# A minibinder against a bacterial PilZ domain protein

The target is a bacterial protein containing a PilZ domain. Its site combines strands bearing hydrophobic side chains with neighbouring loops that offer backbone groups for hydrogen bonding.

Target sequence: MIDRTAVGFINTRRANRIDWDRPVSIVSPVLVSGHSINVSATGILVSLPRDPFLQVGTRVALAIPHMDGHATLTVRGNVVRVEHSPDDVLVAINLA

Starting binder, 88 residues: MSFWERLELVEDPEEREIGREFKKLYEEIVKKMREKGLEVGPSADDENASIKTVLVDFLIELGKLEDKELKRKFYRILRRWERFEARQ

In silico complex, binder last:
């Protein structure tokens, strides 16, 4: 049986994030399109189909289409985590 | 201090007015989100939030509501903000 204290601790961390699946692109320093996964008050997690070769600390520009694709919101942040998996590369970006 | 409280402290009066317009719209959006039982974004009452994450919250919430009037209001304020930023 899973320890209820450990589950509560995990849920507390996740309570600060909202699932959000939207097309997004890193447009600087490299151009790689992917999807957002979730967002918090300070950052965004994105999934990329290939390795962008970004190191922790790298400044990036993230482009988010809006207005049904007629406009783009571009936000800058820094990479705080890169996780490789068989299906994708997850990049956590601090926007604060 | 929340993101909205920080906006009231900016020196530029046009920036403060734009911030108030964003706040008014955000409150309207949140009200409609809650009336529909939809999860609101994480940012605007978080002391670590920035304009960047608050703008992302607007996109999330407007995407869920699919309300043309609220979208039009947001894009009008966003355009005003972008023009203000370009003059800095």

Every structure and binding effect described here is a computational prediction, with no measurement behind it.

The starting binder lays helix 3 across the target's Trp20, Val39, Leu73, Val75 and Leu95. The preceding loop meets target Ile18 and Ala41, while helix 4 reaches target His66 and Met67. Each variant is made from the best design so far, the incumbent, and compared with it. All mutations are in the binder.

## Helix 3 and the loop before it

Problem: Valine 40 grazes target Ile18, while threonine 53 hydrogen-bonds to the target's Ala41 backbone and touches Ala41, Thr42 and Leu95. Does changing valine 40 to isoleucine and threonine 53 to glutamate impair binding?

Solution: Yes, predicted binding is impaired, and the variant has no reliable placement. Glutamate may be too long and charged to sit so near the target's backbone, though neither mutation is tested alone.

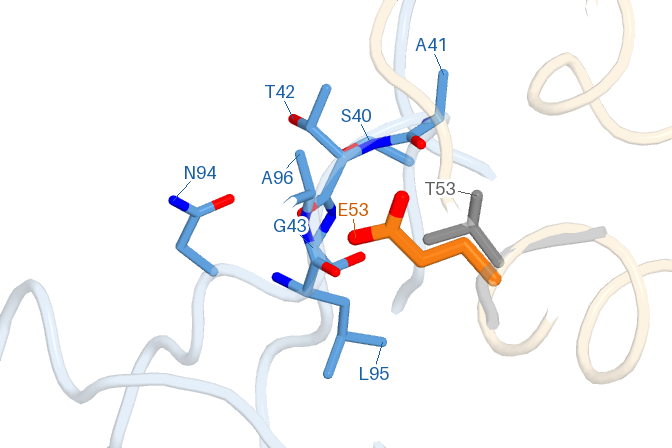
Threonine 53 to glutamate, overlaid on the incumbent's pose near target Ala41, Thr42 and Leu95, with the old side chain gray, the new orange and target residues blue. In every panel, a dashed line is a polar contact in that particular model; the text follows the consensus of the predictions, so the two can differ.

Problem: Leucine 55, in helix 3, rests against target Leu73. Does leucine 55 to isoleucine make this a better binder?

Solution: No, it is predicted to be a worse one, with an uncertain pose. Isoleucine is similarly hydrophobic but branches nearer the backbone, which may suit this helical position less well.

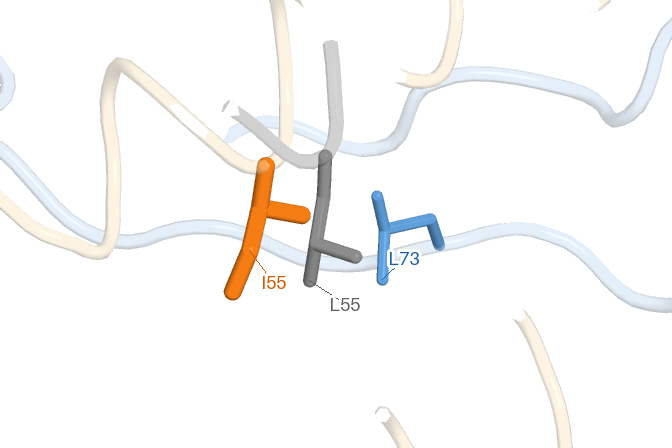
Leucine 55 to isoleucine, beside target Leu73.

Problem: Leucine 55 meets target Leu73, and lysine 64, further along the helix, brushes target Ile18. Would leucine 55 to valine with lysine 64 to arginine make binding worse or better?

Solution: Worse, by prediction, and no dependable pose emerges. Valine shares isoleucine's early branch and is shorter, a plausible handicap, although arginine may contribute.

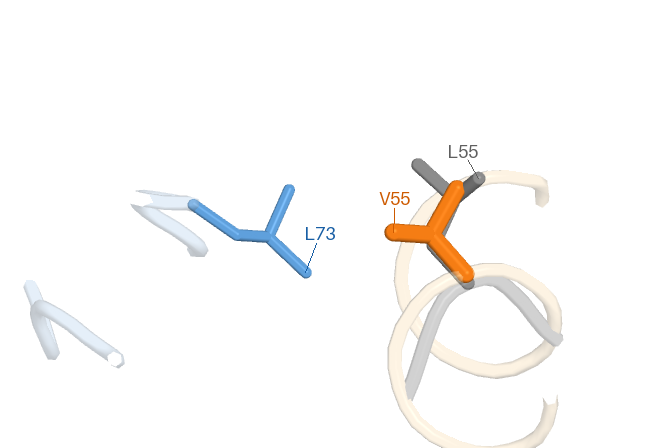
Leucine 55 to valine, overlaid on the incumbent's pose beside target Leu73.

Problem: In the binder's loop, aspartate 46 leans on target Ala41, which serine 43 and alanine 49 only skim. Does changing serine 43 to lysine, aspartate 46 to leucine and alanine 49 to phenylalanine impair binding?

Solution: Yes, computed binding suffers, and the new contacts are unclear. Three bulkier side chains may crowd the target's loop.

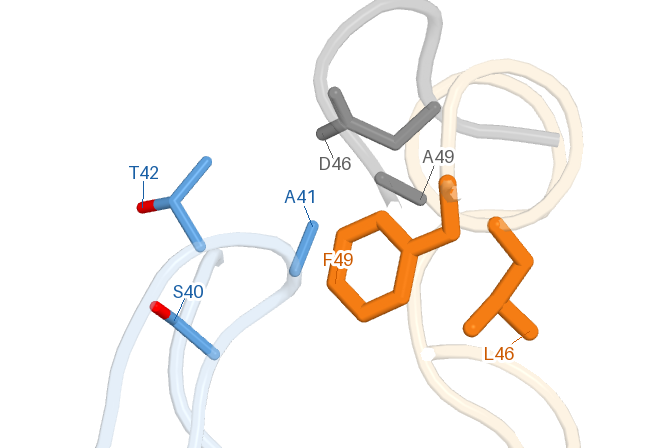
Alanine 49 to phenylalanine and aspartate 46 to leucine, overlaid on the incumbent's pose near target Ser40, Ala41 and Thr42.

## The hydrophobic face and its edges

Problem: Isoleucine 60, in helix 3, covers target Trp20 and Val39. Does isoleucine 60 to tryptophan make this a better binder?

Solution: No, predicted binding is about the same. Tryptophan keeps target Trp20 and trades Val39 for Ile18, apparently an even hydrophobic exchange. The incumbent keeps isoleucine.

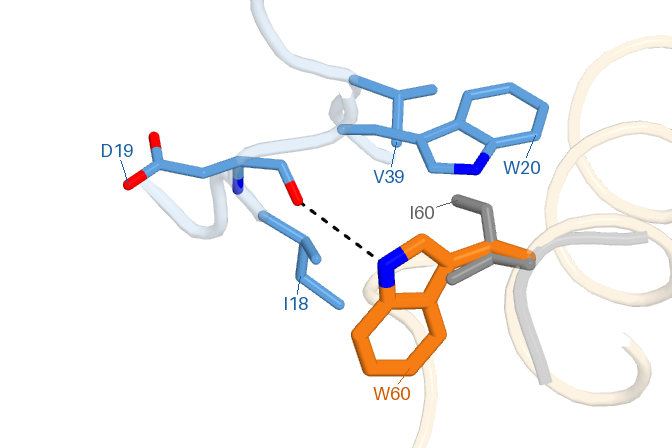
Isoleucine 60 to tryptophan, among target Ile18, Trp20 and Val39.

Problem: Hypothetically, would leucine 55 to histidine, at the contact with target Leu73, make binding worse or better?

Solution: Worse in the model, which cannot place the variant confidently. A polar ring is probably a poor partner for the target's aliphatic side chain.

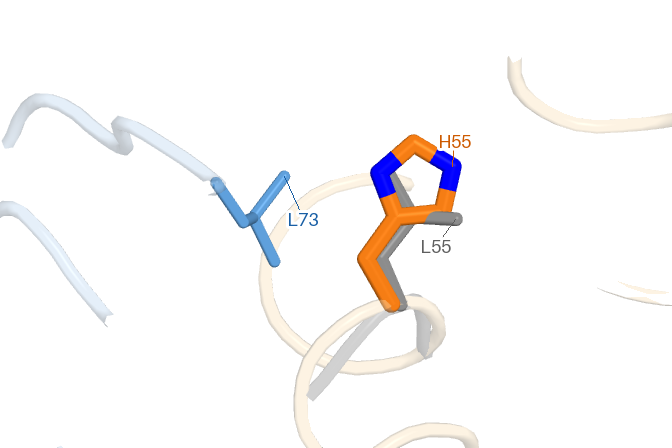
Leucine 55 to histidine, overlaid on the incumbent's pose beside target Leu73.

Problem: The binder's loop proline 42 touches target Ile18, Val39, Ser40 and Ala41, and isoleucine 60 touches target Trp20 and Val39. Does changing proline 42 to methionine and isoleucine 60 to threonine impair binding?

Solution: Yes, binding is expected to weaken, and the pose is unresolved. A looser loop, reduced hydrophobic cover, or both could be responsible.

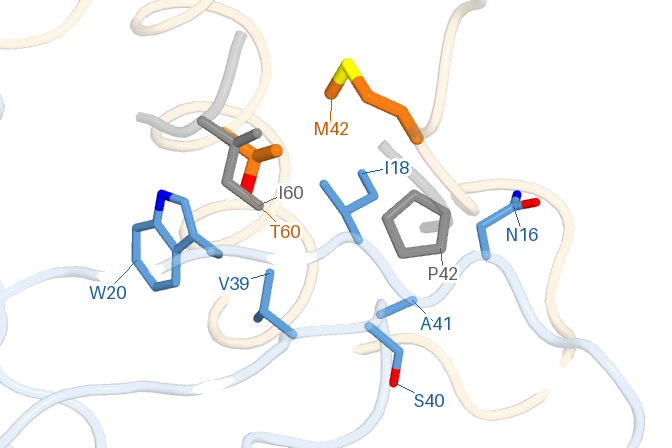
Proline 42 to methionine and isoleucine 60 to threonine, near target Ile18, Trp20, Val39 and Ala41.

Problem: Leucine 55 contacts target Leu73, and isoleucine 60 contacts target Trp20 and Val39. Does leucine 55 to glycine with isoleucine 60 to glutamate make a better binder?

Solution: No, a worse one is predicted, with no trustworthy pose. Glycine removes a side chain and can loosen a helix, while glutamate brings charge to a nonpolar patch. Either could hurt.

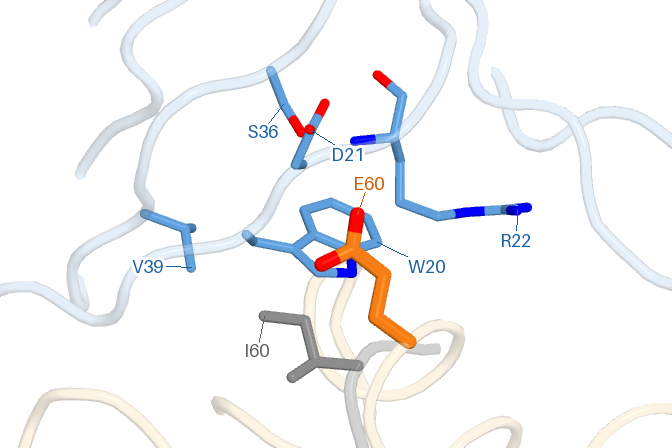
Isoleucine 60 to glutamate, overlaid on the incumbent's pose near target Trp20, Arg22 and Val39.

Problem: Aspartate 46 touches target Ala41, and leucine 78, in helix 4, just reaches target His66. Would aspartate 46 to glutamate with leucine 78 to phenylalanine make binding worse or better?

Solution: Worse, as computed. Both side chains grow, but without a reliable pose, contacts cannot explain the loss.

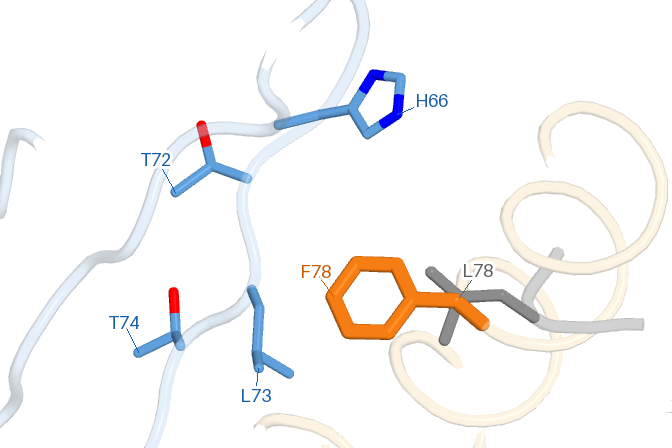
Leucine 78 to phenylalanine, near target His66 and Leu73.

Problem: Glycine 41, in the binder's loop, lightly touches target Ile18. Does glycine 41 to alanine impair binding?

Solution: No; predicted binding is left essentially intact. Alanine also only grazes Ile18, and binder Pro42 loses target Ser40. The methyl group seems to offer little, and glycine stays.

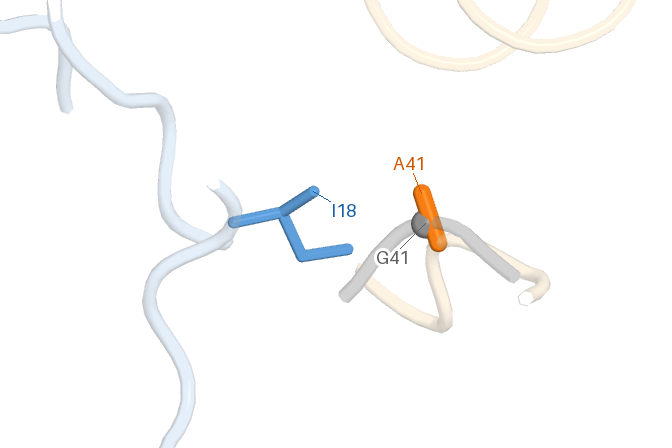
Glycine 41 to alanine, beside target Ile18.

Problem: Leucine 59, in helix 3, sits among target Trp20, His66 and Leu73. Does leucine 59 to alanine make this a better binder?

Solution: No, the model gives a worse one, uncertainly placed. Alanine is probably too short to bridge those residues.

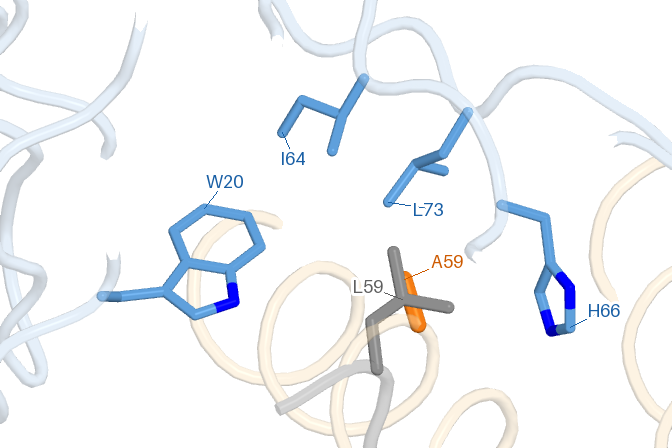
Leucine 59 to alanine, among target Trp20, Ile64, His66 and Leu73.

## The start of helix 3 and its neighbours

Problem: Lysine 52 lies against target Val75 and Leu95 and hydrogen-bonds to the target's backbone at Arg76 and Leu95. Hypothetically, would lysine 52 to tyrosine make binding worse or better?

Solution: Far better, by prediction, and this variant becomes the incumbent. Tyrosine gives up those hydrogen bonds but covers target Val75, Arg76, Leu95 and Ala96. A broad ring likely suits this surface better than a flexible side chain carrying positive charge near Arg76.

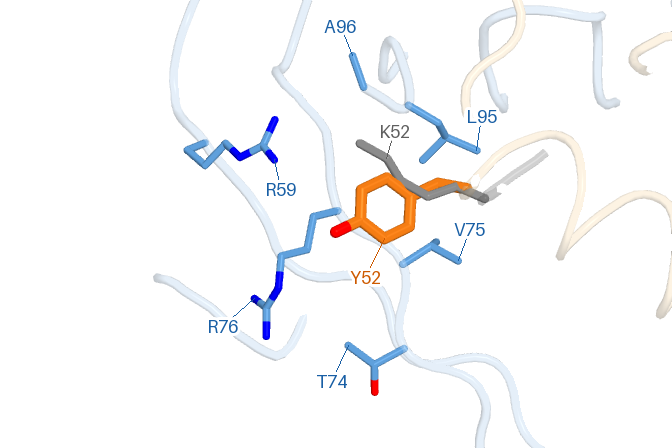
Lysine 52 to tyrosine, near target Val75, Arg76, Leu95 and Ala96.

Problem: Threonine 53 still hydrogen-bonds to the target's Ala41 backbone and nestles against Ala41, Thr42 and Leu95. Does threonine 53 to histidine impair binding?

Solution: Yes, modelled binding is severely impaired, and no convincing pose remains. The ring probably cannot fit here while preserving the hydroxyl's hydrogen bond geometry.

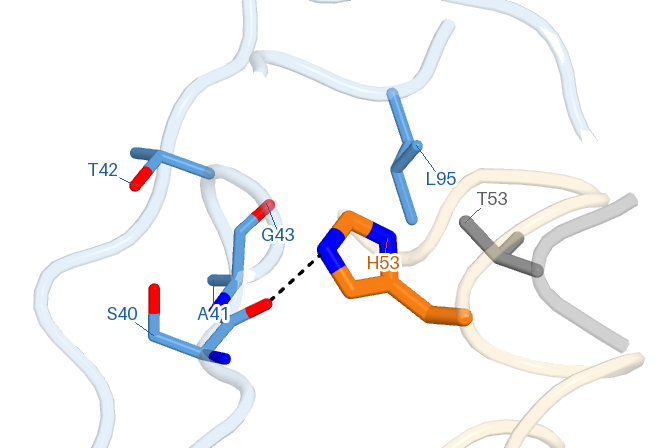
Threonine 53 to histidine, near target Ala41, Thr42 and Leu95.

Problem: Serine 43 skims target Ser40 and Ala41, threonine 53 bonds to the Ala41 backbone, and arginine 79, in helix 4, has no lasting target contact. Does changing serine 43 to alanine, threonine 53 to serine and arginine 79 to lysine make a better binder?

Solution: Yes, it is predicted to, and all three mutations join the incumbent. Binder Ala43 settles against target Ala41, Ser53 keeps the hydrogen bond without threonine's packing, and Lys79 remains unengaged. Small residues may fit the target's loop more comfortably, but no single mutation can take the credit.

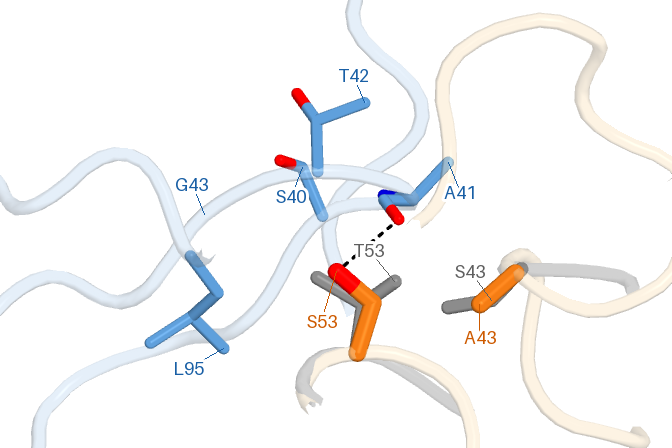
Threonine 53 to serine and serine 43 to alanine, near target Ser40, Ala41 and Thr42.

Problem: Proline 42 now rests on target Ser40 and Ala41, and leucine 55 on target Leu73. Would proline 42 to leucine with leucine 55 to alanine make binding worse or better?

Solution: Worse, the calculation suggests, and the pose shifts. Binder Leu42 finds no steady partner, though Ala55 still reaches target Leu73. Binder Val56 gains target Leu95, but Ser53 loses its bond to target Ala41, and Tyr75 stops packing against target His66. Either mutation might unseat the binder.

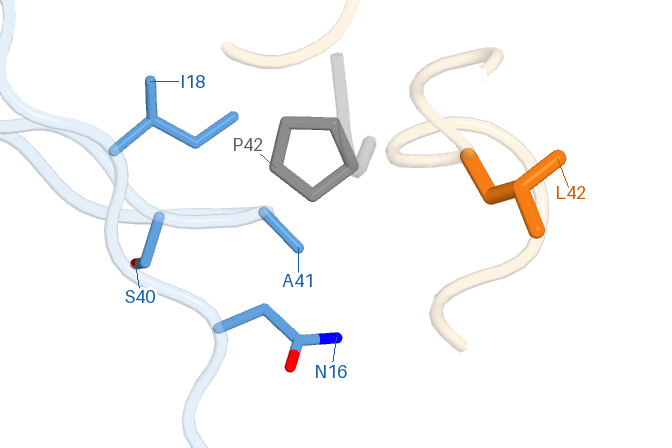
Proline 42 to leucine, near target Ile18, Ser40 and Ala41.

## Across helices 3 and 4

Problem: Valine 40 grazes target Ile18, while leucine 59 contacts target Trp20, Ile64, His66 and Leu73. Does changing valine 40 to proline and leucine 59 to tyrosine impair binding?

Solution: No, it improves predicted binding, and both mutations are carried forward. Binder Tyr59 keeps leucine's partners, adds target Arg22, Pro65 and Met67, and hydrogen-bonds to Arg22 and the Pro65 backbone. Binder Lys71 gains a salt bridge with target Asp68, Tyr75 shifts its packing from target His66 to His70, and Pro42 loses target Ser40. Tyrosine's ring and polar tip plausibly drive the gain, although binder Pro40, with no steady contact, may help by stiffening its loop.

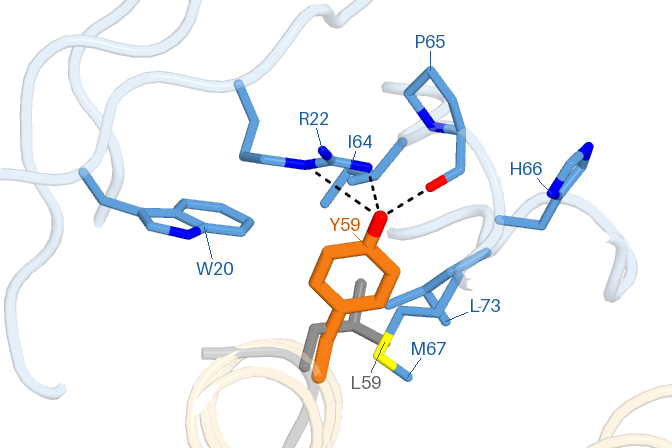
Leucine 59 to tyrosine, among target Trp20, Arg22, Pro65, His66 and Met67.

Problem: Aspartate 46 touches target Ala41, serine 53 bonds to that residue's backbone, and glutamate 85, in helix 4, brushes target Arg76. Does changing aspartate 46 to glutamate, serine 53 to glutamine and glutamate 85 to lysine make a better binder?

Solution: No, a far worse one is predicted. Binder Glu46 keeps target Ala41, while Gln53 lies along target Ser40 to Thr42 and bonds to the Ser40 and Gly43 backbone instead. Binder Lys85 has no steady contact, and Tyr59 gains a bond to the target's Met67 backbone. These contacts do not explain the loss. Crowding at position 53 or repulsion between Lys85 and target Arg76 might.

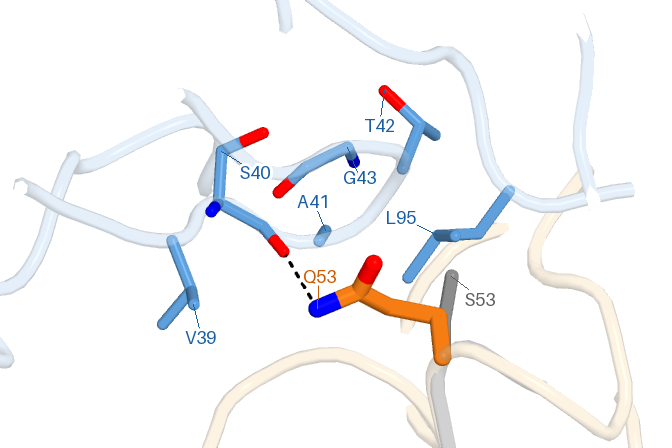
Serine 53 to glutamine, near target Ser40, Ala41, Thr42 and Gly43.

Problem: Tyrosine 75, in helix 4, leans on target Met67 and His70. Hypothetically, would tyrosine 75 to serine make binding worse or better?

Solution: Neither appreciably, as modelled, so the incumbent stands. Serine only grazes target Ala71. Binder Phe74 picks up target Met67, while Tyr59 loses packing against target Pro65 but gains bonds to the His66 and Met67 backbone. These adjustments may offset the missing ring.

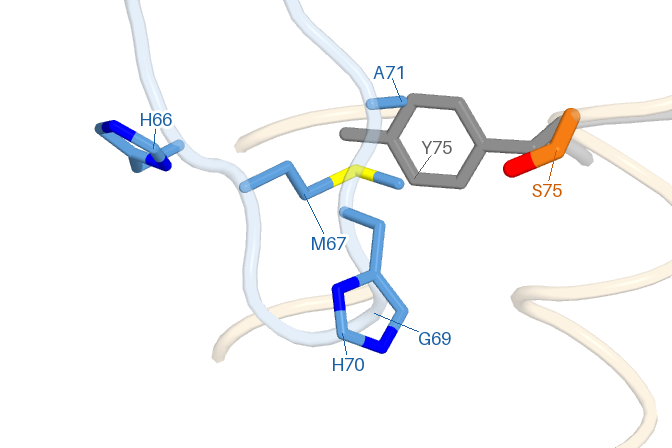
Tyrosine 75 to serine, near target Met67, His70 and Ala71.

Problem: Leucine 55 still meets target Leu73. Does leucine 55 to isoleucine impair binding of the present incumbent?

Solution: Yes, predicted binding is impaired again. Isoleucine keeps the Leu73 contact, and binder Tyr75 moves from target His70 to His66. The cost probably lies in side-chain shape or helix preference.

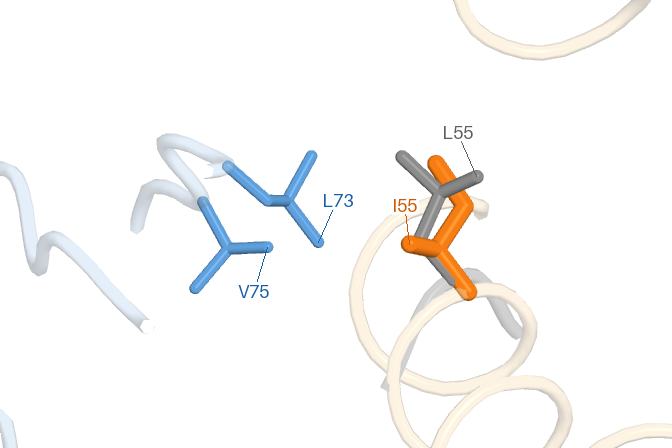
Leucine 55 to isoleucine, beside target Leu73 and Val75.

## The whole interface

The best design overall carries valine 40 to proline, serine 43 to alanine, lysine 52 to tyrosine, threonine 53 to serine, leucine 59 to tyrosine and arginine 79 to lysine. It is predicted to bind far better than the starting binder, through a confidently modelled interface.

Final sequence: MSFWERLELVEDPEEREIGREFKKLYEEIVKKMREKGLEPGPAADDENASIYSVLVDFYIELGKLEDKELKRKFYRILKRWERFEARQ

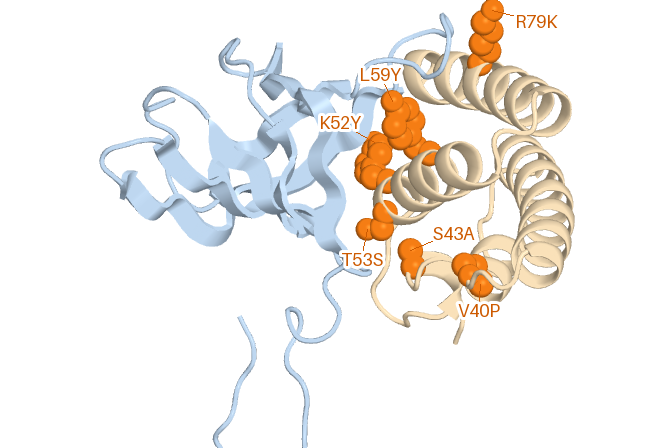
The final complex, with the target pale blue, the binder pale orange and side chains that differ from the start as orange spheres.

The predictions favor a binder whose helix 3 carries the interface with two aromatic anchors. Tyr52, against target Val75, Arg76 and Ala96, is the one large gain traced to a single mutation. Tyr59, tested only alongside Pro40, combines hydrophobic cover with hydrogen bonds to target Arg22 and Pro65, whereas alanine there fares poorly.

Between the anchors, they favor leucine at binder position 55, facing target Leu73, since every variant replacing it loses predicted binding. Position 53 appears to need a small hydroxyl side chain for the target's Ala41 backbone. Binder Val56 and Ile60 supply hydrophobic cover for target Trp20. Tryptophan at 60, alanine at 41 and serine at 75 are tolerated without benefit.

The predictions argue against bulk at position 53, even the mild switch to isoleucine at 55, and shrinking 59 to alanine. Less firmly, because these mutations come only in combinations, they disfavor polar residues at 60, replacing Pro42, and enlarging the binder's loop residues that face target Ala41.